The target is a DUF6634 family protein from Phyllobacteriaceae.

Target sequence: GSLPEELAGVEPPILDRWAPAFGNNVFLVGLSTGHPKLIGENRLISTSELMLVSEDQTWARTLSRWYRLGREVSRTELDG

Starting binder sequence: SFRAAVEAVIDEIREEGKGKSADEIKKLVEDVGKKRGLDILVEIEEEGDDESKKKKIPVSISIELKDDMSDEIALIYTRRLHIAVMQILAENQQ

The predicted pose of the binder on its target:
């Protein structure tokens, strides 16, 4: 689907090398650039609960904010 | 090592975090992380301390990567820290 209208005029952080993570809820882990509070380039973060992912996996919404998604990390790299 | 440091943070916050508020947990995790050589930042968006706001606590965690650290190991242990923090917060809300 198309990008939500909330993204118009907003520059969300980029989450690269991301993967879903599963606890009591679902969240993302990845390398963040441009996060307004977790400042840094390619900064390792976990997000708040994942609410929505675009069908083509280019955008995600967490409880807190939108993210532009970069490369997904393969599942074998997260087996641990 | 990064792995050992994150595991130590998890163990300590599970002991010291019982009964603490979300803001107290944020400070605890960041302080214990700093003691263990980790630059951890916890973001919690509580819009108030009103009891009617028993909604999910949005938590985002950041750990500063060193240049030569494996992405896989870093992501695995960041996930584990996040899960531990969420478990403590959930247990404290009961």
């Amino acid at each position: 689907g198309s990008l939500p209208e909330e993204l118009a005029g907003v520059e969300p952080p980029i989450l690269d090398r991301w993967a879903p993570a599963f606890g009591n809820n679902v969240f993302l882990v990845g390398l963040s650039t441009g996060h307004p509070k977790l400042i840094g380039e390619n900064r390792l973060i976990s997000t708040s609960e994942l609410m929505l992912v675009s069908e083509d996996q280019t955008w995600a919404r967490t409880l807190s904010r939108w993210y532009r998604l970069g490369r997904e990390v393969s599942r074998t790299e997260l087996d641990g | 090592s990064f792995r050992a440091a994150v595991e130590a943070v998890i163990d300590e916050i599970r002991e010291e975090g019982k009964g603490k508020s979300a803001d107290e947990i944020k400070k605890l995790v960041e302080d214990v992380g700093k003691k263990r050589g980790l630059d951890i930042l916890v973001e919690i968006e509580e819009e108030g301390d009103d009891e009617s706001k028993k909604k999910k606590i949005p938590v985002s965690i950041s750990i500063e990567l060193k240049d030569d650290m494996s992405d896989e190991i870093a992501l695995i242990y960041t996930r584990r820290l996040h899960i531990a923090v969420m478990q403590i917060l959930a247990e404290n809300q009961q």

Every structure and outcome here reflects how a structure prediction model sees the interface, and none is a laboratory measurement.

Q: The starting binder is the first parent, the design against which mutations are judged. What does E64R do to it?

A: The mutation is predicted to be neutral. Binder Glu64, in a loop, forms a salt bridge with target Arg43, whereas arginine puts like charges side by side. Binder Asp39 also loses its bridge to Arg43, so these pairings appear dispensable. The parent is kept.

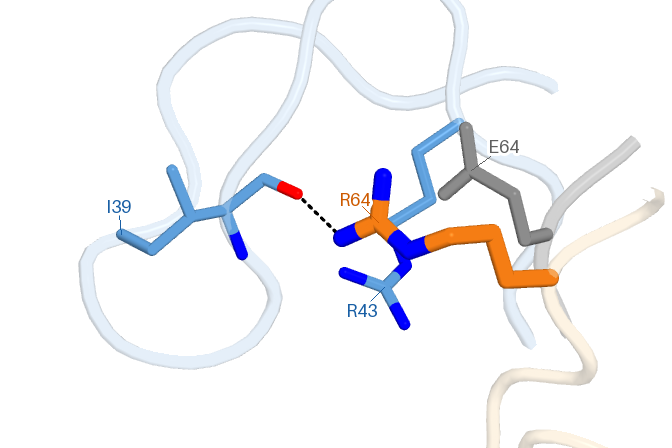
E64R beside target Ile39 and Arg43, with the old side chain in gray, the new one in orange and target residues in blue. Dashes in these pictures mark polar contacts in a single prediction; the text goes by what most predictions agree on, which may be fewer bonds.

Q: How does I61V/I63V/E64D compare with the parent?

A: It is predicted to bind about as well. In the binder's second strand, Val61 keeps the backbone hydrogen bond to target Ser46, and Val63 forms one with target Leu44. Binder Asp64 touches target Arg43 without a salt bridge. Valine suits strands, which may explain why the pairing survives. The parent stays.

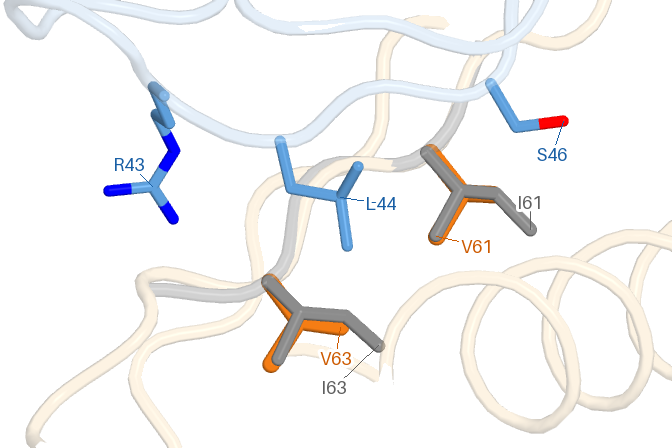
I61V and I63V with target Arg43, Leu44 and Ser46.

Q: What follows from E43K/E45A/E64D?

A: Predicted binding is essentially unchanged. Binder Glu43, in the first strand, and Glu45, in the following loop, both form salt bridges with target Arg65. Lys43 retains only the contact with target Lys37, and Ala45 has no lasting partner, while Asp64 still pairs with target Arg43. The bridges to Arg65 seem to add little. The mutations are set aside.

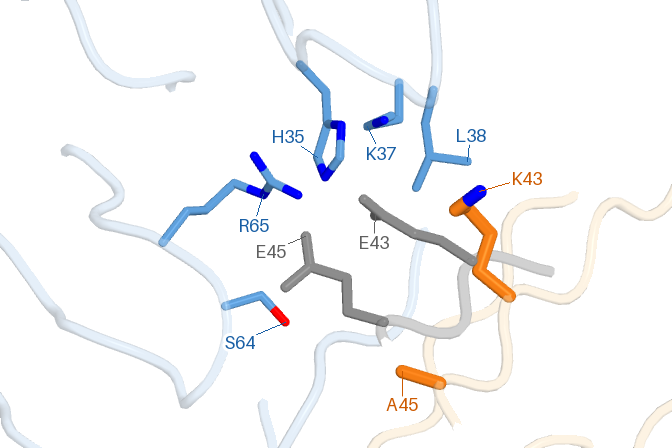
E43K and E45A near target His35, Lys37, Ser64 and Arg65.

Q: What if E45D shortens that loop side chain?

A: This is predicted to be neutral. The binder's glutamate reaches target Ser64 and Arg65, but aspartate only grazes Ser64. Again the bridge goes at no evident cost, and the parent remains.

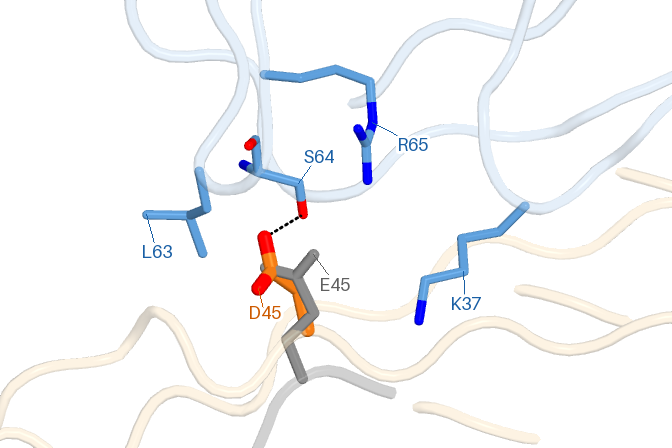
E45D with target Lys37, Leu63, Ser64 and Arg65.

Q: How does L41Q/S60Q/L75E fare?

A: The design is predicted to bind much like the parent. On the binder's strands, Gln41 keeps leucine's contact with target Leu38 and adds a hydrogen bond to the target's Ile39 backbone. Gln60 reaches beyond serine's partner, target Thr47, to hydrogen-bond with target His35, Ser64, Arg65 and Tyr67. In the binder's fourth helix, Glu75 trades contacts with target Leu44 and Leu78 for a salt bridge to target Arg75. Gains and losses may cancel, and nothing is carried forward.

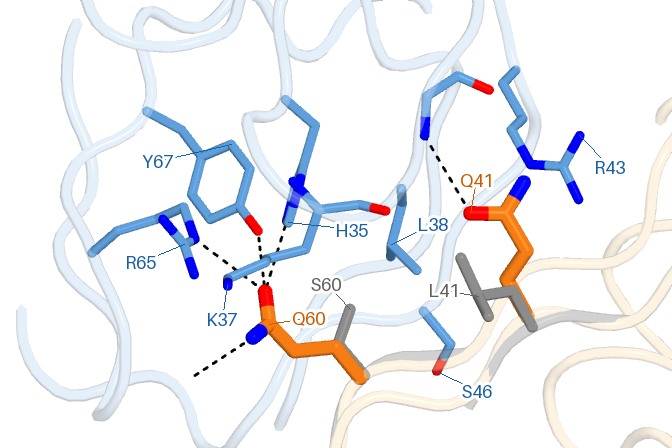
S60Q and L41Q among target His35, Leu38, Ile39, Arg43, Arg65 and Tyr67.

Q: What is the effect of E45M?

A: No real change in binding is predicted. Methionine rests against target Ser64, as the binder's glutamate does, but cannot form the salt bridge to target Arg65. This position evidently needs no charge. The parent stands.

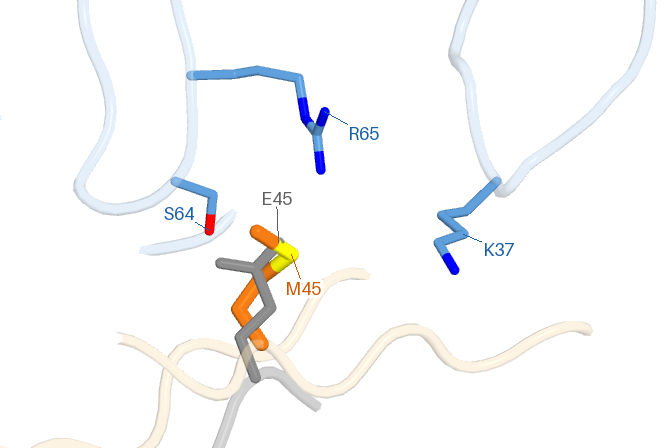
E45M beside target Lys37, Ser64 and Arg65.

Q: What happens with E43Y/S60R/I63G?

A: This design is predicted to bind much more weakly and is discarded. The model cannot place it reliably, so its contacts are unknown. In the parent, Glu43 bridges to target Arg65, Ser60 touches target Thr47, and Ile63 brushes target Arg43 and Leu44. Arginine at binder position 60 might be repelled by Arg65, and glycine might loosen the strand, but no single mutation can be blamed.

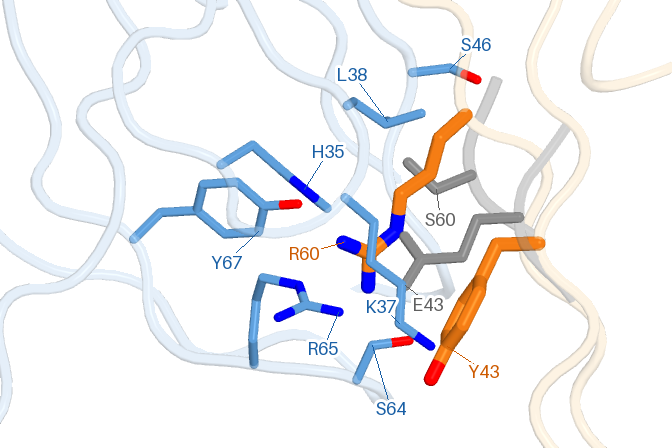
S60R and E43Y laid onto the parent's pose, near target His35, Lys37, Arg65 and Tyr67.

Q: What does R79W do in the binder's fourth helix?

A: It is predicted to be deleterious. The arginine lies against target Phe27, and tryptophan touches both Phe27 and target Phe22, while binder Glu45 loses its bridge to target Arg65. That loss is tolerated in other designs, so the contacts do not explain the result. A rigid ring may fit less well than a flexible chain. Arg79 is retained.

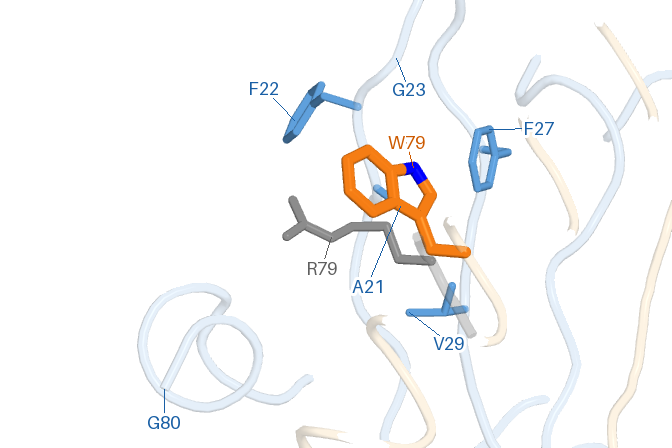
R79W with target Ala21, Phe22, Phe27 and Val29.

Q: And I61A/I63W/R79F?

A: Much worse binding is predicted. Binder Ala61 still bonds to target Ser46, Trp63 pairs with and leans on target Leu44, and Phe79 adds target Ala21 to the Phe27 contact. However, binder Val59 loses its backbone bond to target Ser48, suggesting a frayed strand pairing. An aromatic at binder position 79 again accompanies a decline, though the strand mutations may contribute. The parent is kept.

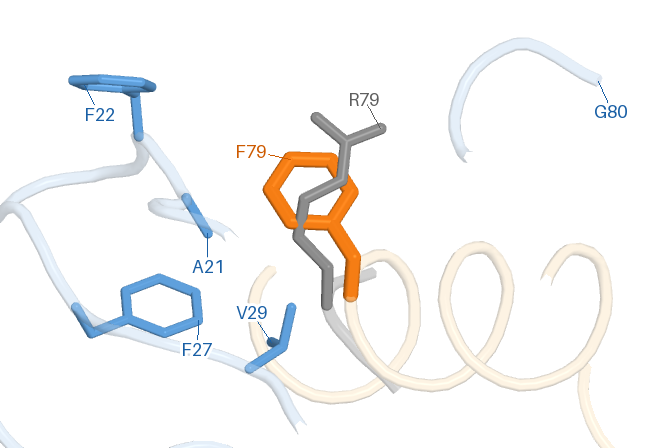
R79F with target Ala21, Phe22, Phe27 and Val29.

Q: Where does E43Q/I61V/D71E leave the binder?

A: Its predicted binding is level with the parent's. Binder Gln43 gives up the bonds to target His35 and Arg65 and lies against target Lys37 and Leu38. Val61 preserves the pairing with target Ser46. In the fourth helix, Asp71 has no consistent partner, whereas the longer Glu71 forms a salt bridge with target Arg17. There is no net gain, and the parent stays.

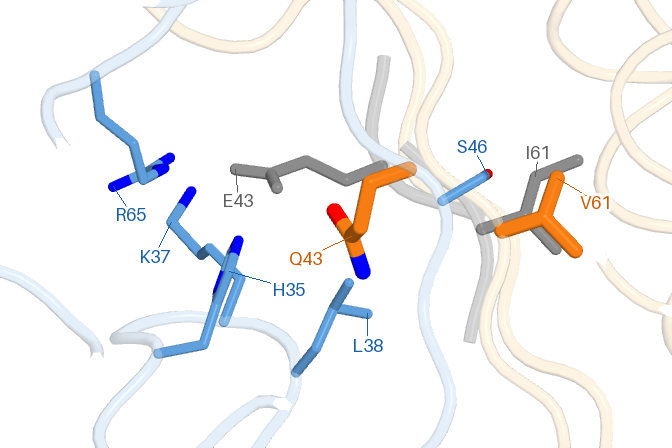
E43Q and I61V near target His35, Lys37, Leu38, Ser46 and Arg65.

Q: What does L65K do in the loop after the binder's second strand?

A: The design is predicted to bind much more tightly. Both leucine and lysine touch target Leu44, and no new salt bridge appears at this position. Binder Phe2 and Ile63 now also press against Leu44, although several polar contacts are lost. Lysine's hydrocarbon stem may cover Leu44 while its charged tip favors water, but the contacts only partly explain so large a gain. This design becomes the parent.

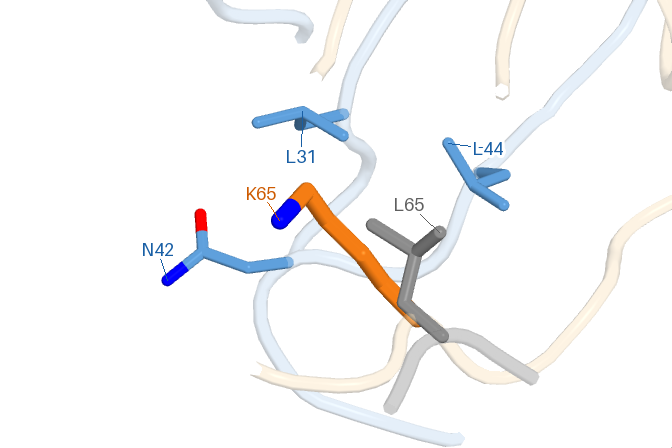
L65K with target Leu31, Asn42 and Leu44.

Q: How does the new parent respond to F2Q/E45F/A74I?

A: These mutations together are predicted to be strongly deleterious. In the binder's first helix, Gln2 loses phenylalanine's contact with target Leu44. Phe45 touches target Ser64 without glutamate's polar bonds, and Ile74, in the fourth helix, meets Leu44 as alanine does. The backbone bond between binder Ile63 and Leu44 disappears. Crowding near Leu44 is one possible cause, though the mutations are not tested separately. All are dropped.

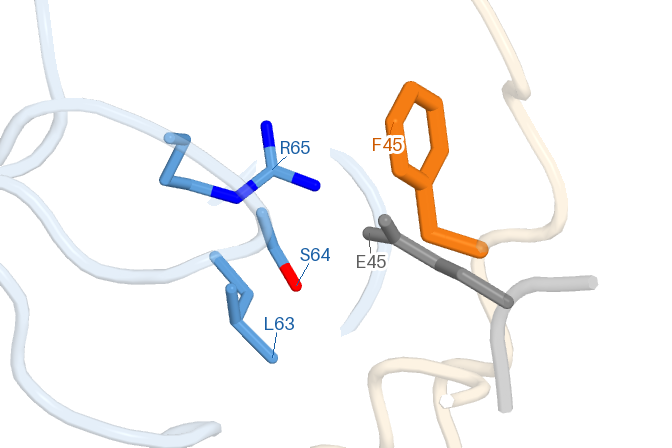
E45F beside target Leu63, Ser64 and Arg65.

Q: What comes of S62A in the binder's second strand?

A: This design is predicted to bind better. Serine hydrogen-bonds to target Arg43 and touches target Leu38 and Ile45, while alanine simply nestles against Leu38 and Arg43. Binder Ile61 gains a further hydrogen bond to target Ser46, and binder Leu75 gains contact with target Val73 and Leu78. A methyl group may suit leucine and the arginine stem better than a hydroxyl does. S62A joins L65K in the parent.

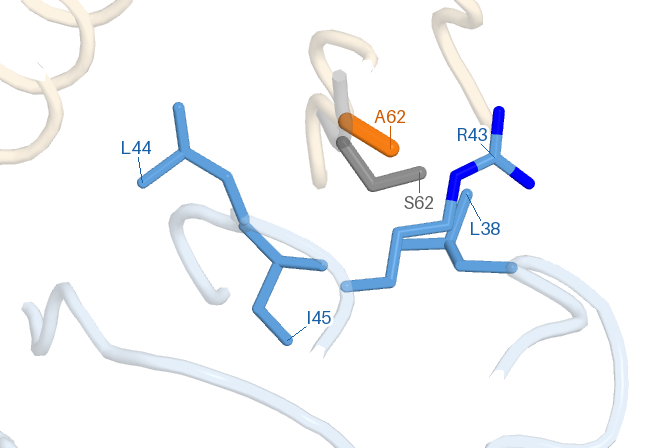
S62A with target Leu38, Arg43, Leu44 and Ile45.

Q: What is the result of E72P/I76R/A90E, all in the binder's fourth helix?

A: Tighter binding is predicted. Binder Glu72 sits close to the like-charged target Glu77, and proline, often tolerated near a helix's start, keeps the contact without the charge. Arg76 touches target Leu78, as isoleucine does, and also hydrogen-bonds to its backbone. Glu90 forms a hydrogen bond with target Asn24, which alanine hardly reaches. Any of these could help, and all three pass into the parent.

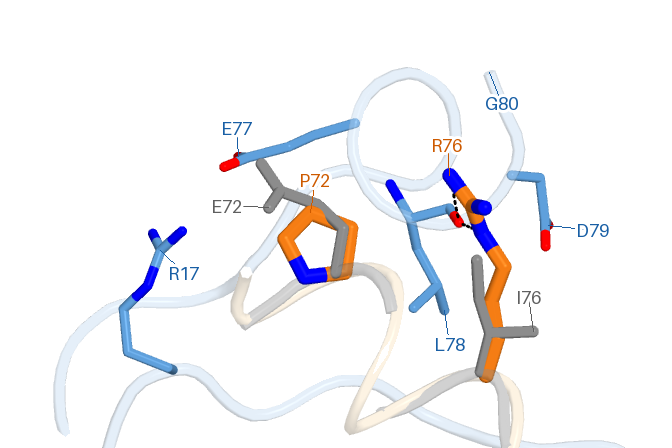
E72P and I76R near target Arg17, Glu77, Leu78 and Asp79.

Q: How does I61K/A62R/R76L compare?

A: It is predicted to bind far worse, and no dependable binding arrangement emerges. In the parent, Ile61 pairs with target Ser46, Ala62 lies against target Leu38 and Arg43, and Arg76 bonds to the target's Leu78 backbone. Long positive side chains on the strand could crowd the site or repel Arg43, and leucine's side chain cannot make that hydrogen bond. Their shares of the loss are unknown. The parent remains.

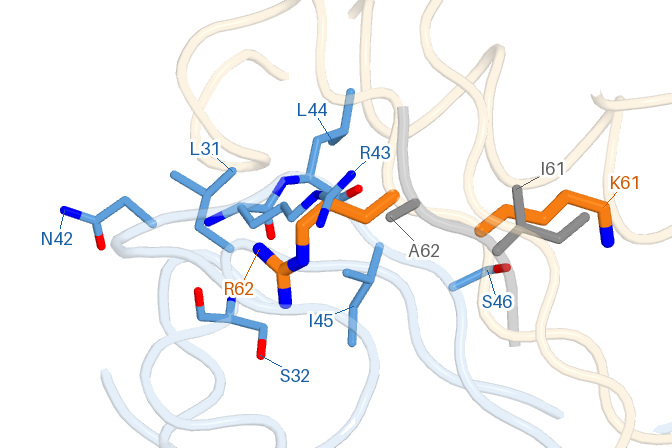
I61K and A62R laid onto the parent's pose, near target Arg43, Leu44, Ile45 and Ser46.

Q: What about T78L/I83P/E90I?

A: Weaker binding is predicted. Binder Leu78 keeps threonine's contacts with target Leu44 and Ile45, and Pro83 keeps isoleucine's with target Gly23 and Phe27. Ile90 touches target Asn24 without glutamate's hydrogen bond, and binder Lys65 loses contact with Leu44. A proline in mid-helix may distort the binding face, but its effect is not isolated. The mutations are not kept.

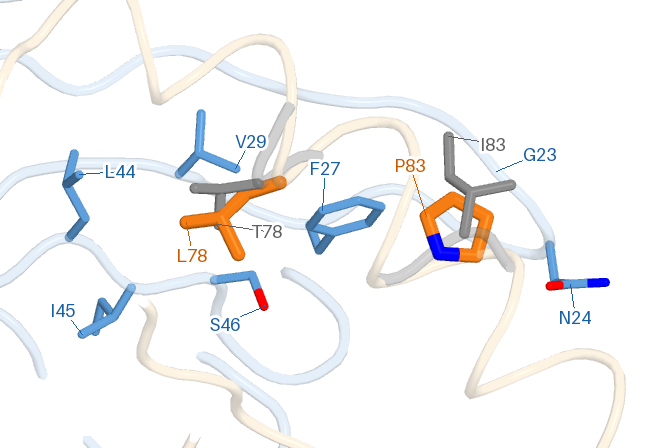
T78L and I83P with target Gly23, Phe27, Leu44 and Ile45.

Q: What does S60D do?

A: The mutation is predicted to be strongly deleterious. Binder Ser60 only skims the target around Thr47. Aspartate forms a salt bridge with target Arg65 and hydrogen bonds with target His35, Tyr67 and the Ser48 backbone. Yet the binder shifts, losing one Ile61 hydrogen bond to target Ser46, the Asp71 bridge to target Arg17 and the Ala74 contact with target Leu44. Since glutamine is tolerated here in an earlier combination, the trouble may be a charge on a short side chain pulling the strand out of place. The parent is kept.

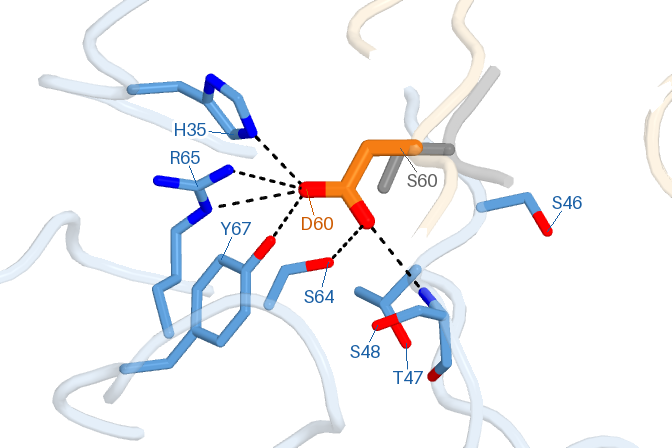
S60D among target His35, Ser46, Thr47, Ser48, Arg65 and Tyr67.

The best design overall carries S62A/L65K/E72P/I76R/A90E. It is predicted to bind much more tightly than the starting binder, with a confidently modelled interface.

Final binder sequence: SFRAAVEAVIDEIREEGKGKSADEIKKLVEDVGKKRGLDILVEIEEEGDDESKKKKIPVSIAIEKKDDMSDPIALRYTRRLHIAVMQILEENQQ

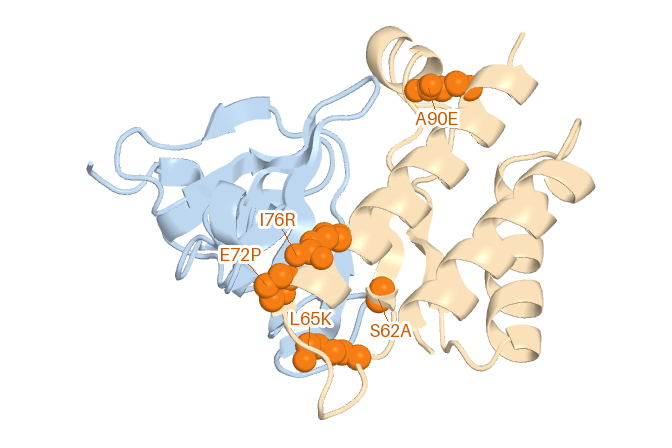
The final complex, with the target in pale blue, the binder in pale orange and side chains that differ from the start as orange spheres.

The predictions favor a binder whose strand pairs through the backbones of Val59, Ile61 and Ile63 with target Ser48, Ser46 and Leu44. They allow isoleucine or valine at binder positions 61 and 63, and favor serine over aspartate at 60, small nonpolar alanine at 62 and lysine at 65. Binder Lys65, Ala74, Leu75 and Thr78 gather around target Leu44.

Along the binder's fourth helix, the favored design sets His82 and Ile83 against target Phe27 and keeps a flexible arginine at 79, where it bridges to target Asp79. Uncharged Pro72 and hydrogen-bonding Arg76 and Glu90 are favored as a group. Salt bridges from binder positions 43, 45 and 64 appear optional.

The predictions argue against aspartate at binder position 60 and aromatic rings at 79. Less certainly, since these appear only in combinations, they disfavor glycine, tryptophan or long positive side chains in the pairing strand, and proline in mid-helix. They favor preserving the fit of strand and helix over adding polar contacts that disturb it.